# A nanobody interface on a SnoaL-like protein

## The starting design

The starting design was a 125-residue nanobody modelled against a SnoaL-like domain-containing protein from Actinomycetes. All structures and outcomes were computed, and no affinity was measured.

Target sequence: MAELLGTTSAAVNSMLQRARAQLSELTTSADDVLEPDDPCRRDLLDRYVAAFENADLTTLMHLLTDDAVCELPPDPAPLVGREAIVRFMATECPAFGTCSMDRVSYQGMPAFATYLRAEDGTEHAYSVEALKVTKSGISRIVSHQNPALFDELGLPRVR

Starting nanobody: DVQLVESGGGLVQPGGSLRLSCAASGRTFSDLHMGWFRQAPGKAREFVVAIAKAGVTNDAVSLEGRFTISRDNAKNTVYLQINSLRPEDTAVYYCASQEAKPGKNDIRNMEGGYWGQGTLVTVSS

Structure prediction before any mutation:
């Protein structure tokens, strides 16, 4: 048990260190303000889904703002900073790299309904993630790990 | 058991806007998921946008946010606002509904649901 957890943590830390190095080599300059309904916003959301479904830590680091916050209600302690969020995704999220995500709108915000794939090939409702998207990237994620929310979305719990 | 009547279709110019309405009767409207589908000439019917009974919306990614659904539970009516109309939006638009049932909802398909007769939208100069 401890050896497997230690090995997993070391692998994740190595990937995050490489992502940090890539980010520090990049110079980004965003002089222009983009409208919230800009096609670039939709492209960013599509890239987020692909990165999450494929466990692409480097891309996720690029898509989140430096000061991004992830809330996990009902847990009162948010994850603060993109590195903390991506580390959590890689080490604690069973959906990371093994899910299907549907694009939805939740409370007027872009959101994703996330399904976990079972061994028999069926998909089971897992979570709903609402996102705040800025021209600089995703600045806030609220992850509702409550399959009953899929009823509110009008989506099947098993498919 | 649920009757759906669409209205508001017609001839519009490219770049214009149109609002469709769908009046529902026969069941408690606030317990229904509502949605819009369309069928262009020679094509399969496709999902456009839906609104769950709780007000959460779900739209087709390919339509790039030009289609907005809303509901008015006091009037038992759902609306479809179509902006920046293009000739390829020409289609018969169908209102659909599904009773909300825990664990059995599927608003992107409305399987086992109720359908209106459709209203024609033509986008032409």

Numbering is sequential along each chain and follows no antibody scheme. Residues belong to the binder unless labelled as the target's.

CDR3 lay along a target helix end and the following loop. Gly103 and Asn105 hydrogen-bonded to target Asp151, while the backbones of Asp106 and Ile107 bonded to that of target Gly154. His33 of CDR1 packed against the same glycine, and Arg108 against target Leu155.

In CDR2, Ala52 and Val56 rested on target Leu153, and Thr57 hydrogen-bonded to Ser105 on a target strand. Framework Val61 made a backbone hydrogen bond to target Arg42. Each round modified the incumbent, the best design up to that point.

## The CDR2 and CDR3 loops

Round 1 put glutamate in place of Gly103 and arginine in place of Asp106. Predicted affinity fell sharply, and no reliable pose emerged. Both original residues had bonded through their backbones, to target Asp151 and Gly154 respectively. Losing glycine's flexibility or adding a negative charge near Asp151 may have hurt, but neither substitution was tested alone.

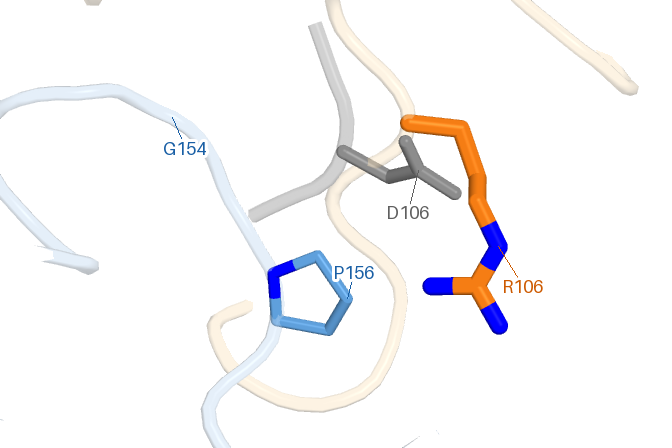
Arginine in place of Asp106 near target Gly154 and Pro156, with the old side chain gray, the new one orange and target residues blue. These views use one predicted model apiece and draw its polar contacts as dashes; the discussion ignores those that don't recur across predictions.

Round 2, with tyrosine in place of Ala52 and serine in place of Thr57, came out far behind in the prediction. The binder could not be placed with confidence. Ala52 had sat against target Leu153, where an aromatic ring may have lacked room.

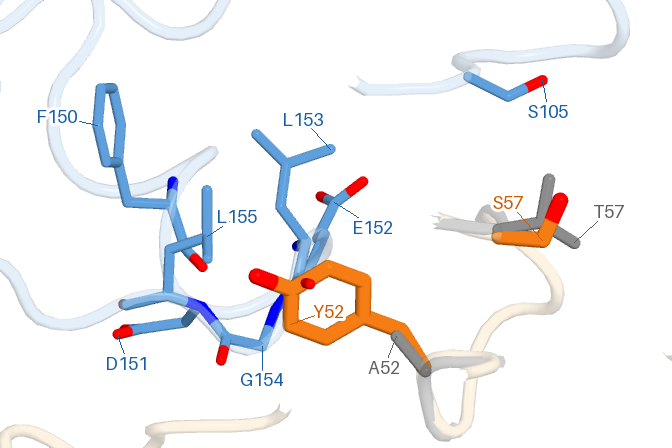
Tyrosine in place of Ala52 and serine in place of Thr57, overlaid on the earlier pose near target Ser105 and Leu153.

Round 3 combined arginine in place of Asn58, leucine in place of Asp59 and valine in place of Pro102. The modelled interface deteriorated severely, leaving the pose uncertain. All three original residues had only grazed the target, so their contacts did not explain the loss.

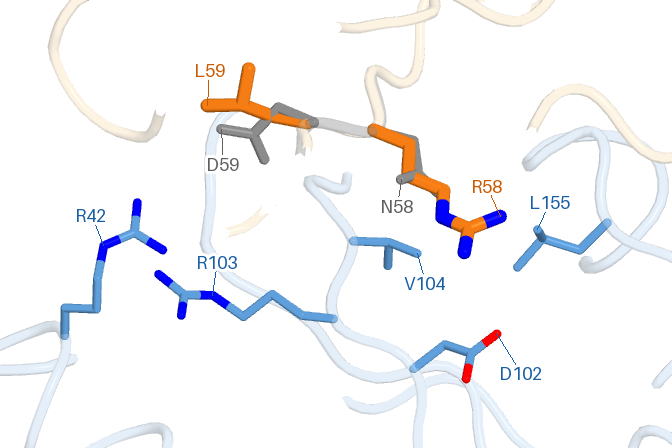
Arginine in place of Asn58 and leucine in place of Asp59, overlaid on the earlier pose near target Arg42, Val104 and Leu155.

In round 4, aspartate in place of Asn58 and glutamate in place of Asp59 were predicted to weaken binding greatly. No dependable pose was found. Asn58 had brushed target Arg103, Val104 and Leu155, a partly nonpolar patch that may accommodate a carboxylate poorly.

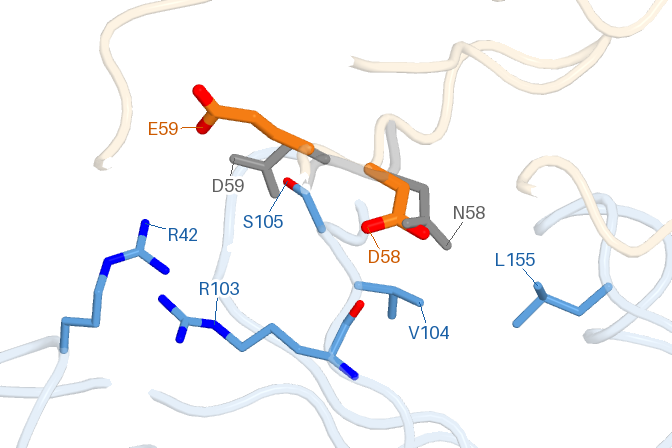
Aspartate in place of Asn58 and glutamate in place of Asp59, overlaid on the earlier pose near target Arg42, Arg103 and Val104.

Round 5 introduced tyrosine in place of Ala54, isoleucine in place of Thr57 and tyrosine in place of Pro102. Predicted affinity fell steeply, again without a trustworthy pose. Ala54 and Pro102 had lain at the margins, by target Glu152 and Asp151 respectively, and the added bulk may have crowded that helix.

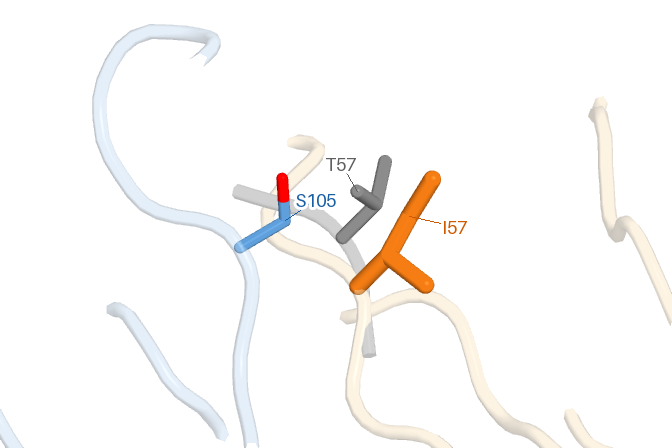
Isoleucine in place of Thr57 beside target Ser105.

With asparagine in place of Thr57 and tyrosine in place of Ile107, round 6 came out behind in the prediction. Its pose was unresolved. Both positions had formed backbone bonds, to target Ser105 and Gly154 respectively, and the new side chains may have disturbed that close approach.

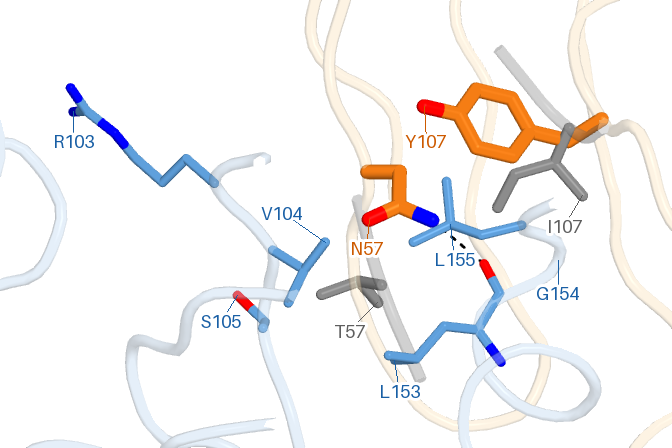
Tyrosine in place of Ile107 and asparagine in place of Thr57 near target Ser105 and Gly154.

Round 7 paired arginine in place of Asn58 with asparagine in place of Asp106. The modelled interface deteriorated markedly, and placement was unreliable. Arg58 would bring a positive charge toward target Arg103, although the lost charge at position 106, beside target Pro156, could also have mattered.

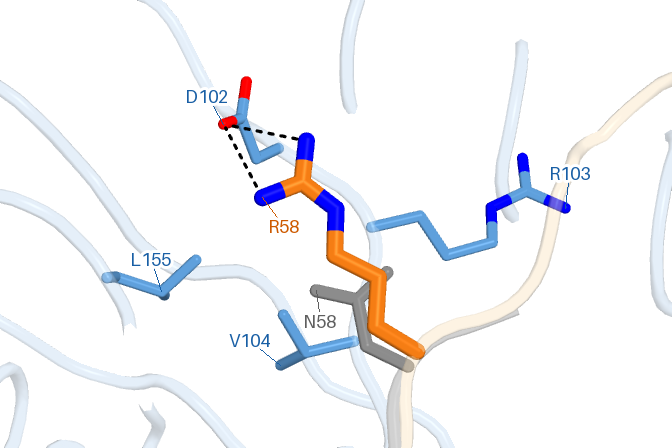
Arginine in place of Asn58 near target Arg103, Val104 and Leu155.

## Around the target's Asp151–Pro156 segment

Round 8 tested phenylalanine in place of Asn105, which was predicted to weaken binding. No convincing pose resulted. The asparagine had hydrogen-bonded to target Asp151 and packed on target Gly154. Phenylalanine cannot make that side-chain bond and was perhaps too large. The starting design remained the incumbent.

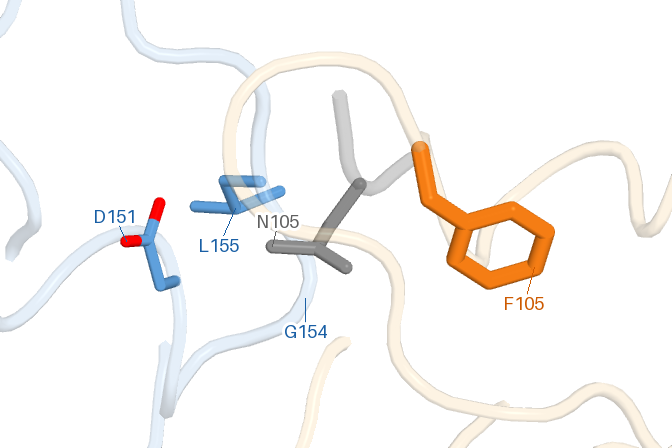
Phenylalanine in place of Asn105 near target Asp151, Gly154 and Leu155.

Round 9 put isoleucine in place of Asn58. Predicted affinity rose sharply, and this variant became the incumbent. Where asparagine had made only glancing contact, isoleucine packed on target Val104, suggesting that the patch suited a hydrophobic side chain.

The surrounding contacts also shifted. Val56 packed on target Val104, Pro102 settled on target Asp151, and Arg108 formed a salt bridge with target Asp102. Thr57 kept only its backbone bond to target Ser105, and Asp106 lost its bond to target Gly154.

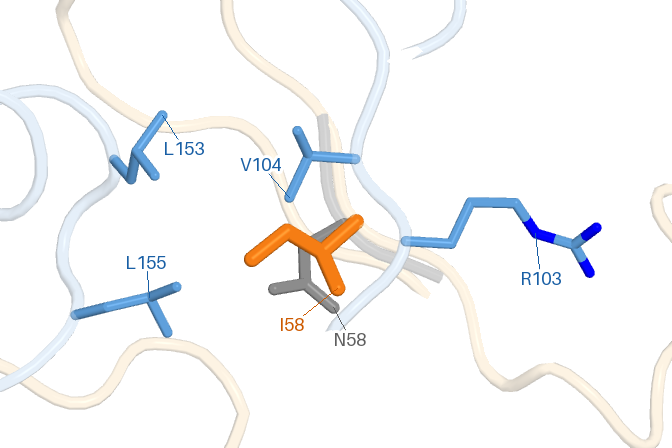
Isoleucine in place of Asn58 near target Val104, Leu153 and Leu155.

In round 10, glycine in place of Ala54 and alanine in place of Val56 came out ahead in the prediction, and both were carried forward. Position 54 lost its faint target contacts. Position 56 gave up target Val104 and Tyr106 but kept target Leu153, while Arg108 packed on target Leu155. Smaller side chains may have let CDR2 seat more comfortably, though their separate effects were unknown.

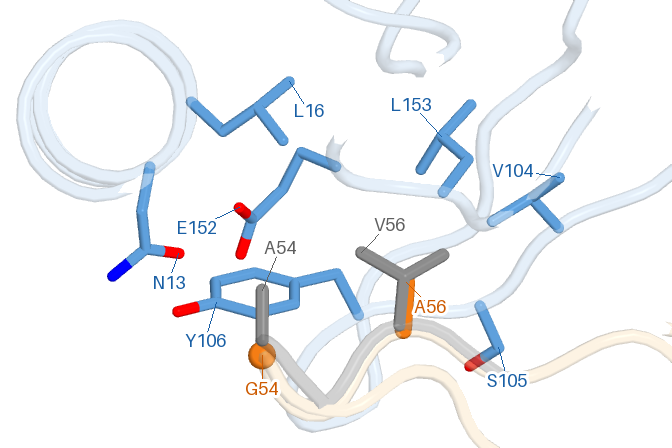
Alanine in place of Val56 and glycine in place of Ala54 near target Val104, Tyr106, Glu152 and Leu153.

Glutamate in place of Lys104, in round 11, left predicted affinity essentially unchanged, and the incumbent stayed. The lysine had no persistent target contact, and glutamate merely grazed target Pro156. Gly103 gained a backbone bond to target Arg157, while Arg108 lost its packing on target Leu155.

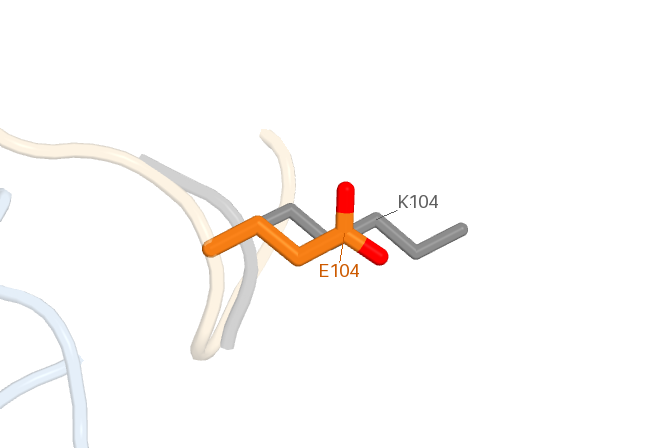
Glutamate in place of Lys104, with no target residue near enough to be drawn.

## The core and rim of the interface

Round 12 brought phenylalanine in place of Ile58 and leucine in place of Pro102. Predicted affinity fell heavily. Phe58 added target Leu153 to the isoleucine's contacts with target Val104 and Leu155, and Leu102 reached target Leu5 as well as Asp151. However, Arg108 no longer packed on target Leu155. The ring may have crowded the site, or CDR3 may have missed proline's rigidity.

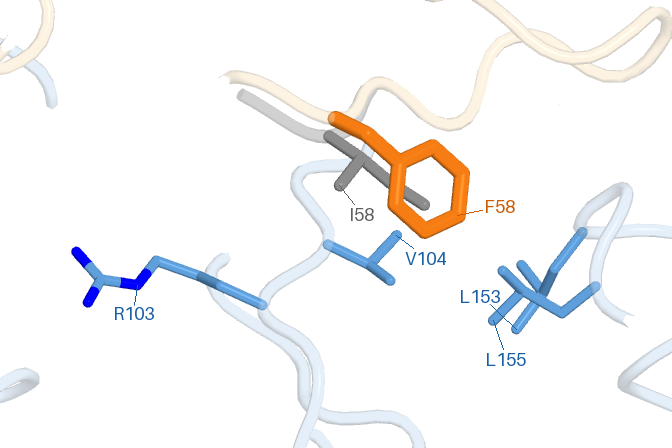
Phenylalanine in place of Ile58 near target Val104, Leu153 and Leu155.

Round 13 used leucine in place of Ala56, serine in place of Ala100 and lysine in place of Arg108. The combination was predicted to weaken binding substantially. Leu56 extended beyond target Leu153 to target Leu16 and Tyr106, and Ile58 picked up target Asp102. Position 100 stayed clear of the target, and Lys108 preserved the arginine's contacts. Bulk at position 56 was therefore a plausible but unproven cause.

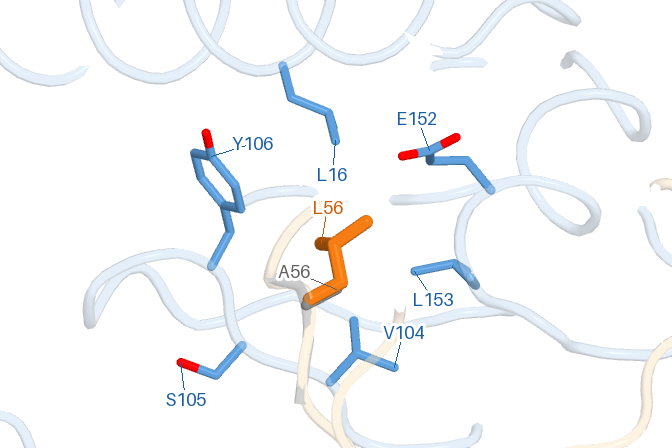
Leucine in place of Ala56 near target Leu16, Tyr106 and Leu153.

For arginine in place of Lys53, in round 14, the prediction was about level, and the substitution was not kept. Neither side chain engaged the target steadily, and the charge was conserved.

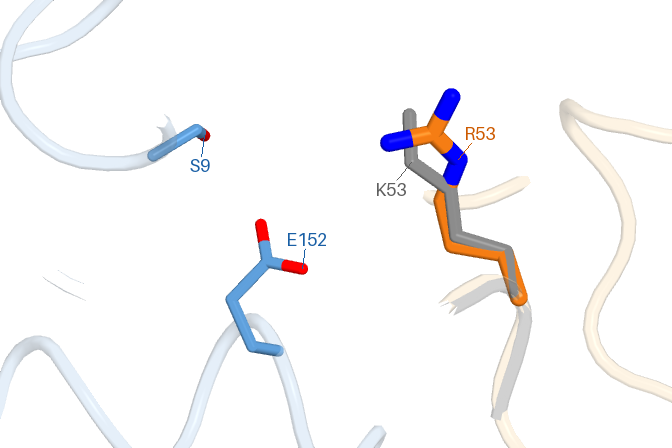
Arginine in place of Lys53, with target Ser9 and Glu152.

Round 15 combined alanine in place of Thr57, glutamate in place of Lys104 and lysine in place of Arg108. The modelled interface improved, giving a new incumbent. Ala57 retained the backbone bond to target Ser105, so the hydroxyl appeared dispensable here. Glu104 made no lasting contact, and Ile58 lost its packing on target Val104.

Lys108 kept the salt bridge to target Asp102 and now also packed against it, while still resting on target Leu155 near the like charge of target Arg159. No single substitution could be credited with the gain.

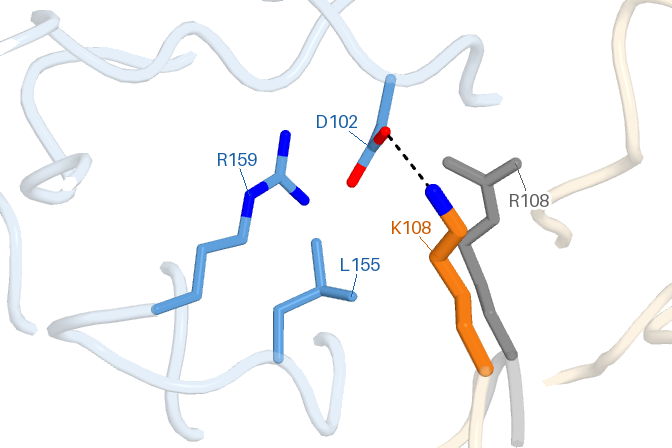
Lysine in place of Arg108 near target Asp102, Leu155 and Arg159.

Round 16 put serine in place of Ile58, and predicted affinity fell. Isoleucine had packed on target Leu155, whereas serine only skimmed target Arg103 and Val104. Lys108 also lost its packing on target Asp102 and Leu155, suggesting that Ile58 helped support the neighbouring contacts.

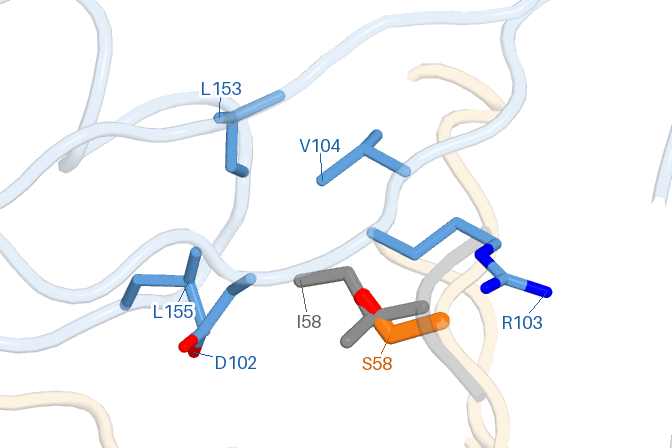
Serine in place of Ile58 near target Arg103, Val104 and Leu155.

## The final design

The round 15 variant was the best overall, far ahead of the start in the prediction and with a confidently modelled interface. It carried Gly54, Ala56, Ala57, Ile58, Glu104 and Lys108.

Final nanobody: DVQLVESGGGLVQPGGSLRLSCAASGRTFSDLHMGWFRQAPGKAREFVVAIAKGGAAIDAVSLEGRFTISRDNAKNTVYLQINSLRPEDTAVYYCASQEAKPGENDIKNMEGGYWGQGTLVTVSS

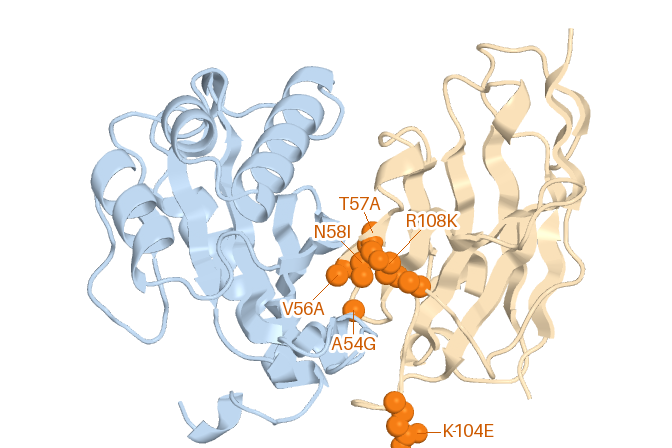
The final complex, with the target pale blue, the binder pale orange and side chains that differ from the start as orange spheres.

## What the target wants from a binder

The predictions favored a medium-sized hydrophobic side chain at binder position 58, beside target Val104 and Leu155. Isoleucine outperformed asparagine and serine in direct comparisons. Small residues were favored nearby at positions 52, 54, 56 and 57, though on evidence from combined substitutions.

The final model relied on backbone bonds from Ala57 to target Ser105, Gly103 to target Asp151 and Ile107 to target Gly154. His33 and Asn105 packed on target Gly154, Pro102 on target Asp151, and Asp106 on target Pro156. Salt bridges joined Lys108 to target Asp102 and Asp59 to target Arg42, supporting a positive and a negative side chain there. Positions 53 and 104 tolerated the changes tried.

The predictions disfavored phenylalanine at position 105 and serine at 58. Less certainly, they argued against charged or aromatic residues at 58, added bulk at 52, 54 and 56, and replacing Pro102, Gly103, Asp106 or Ile107.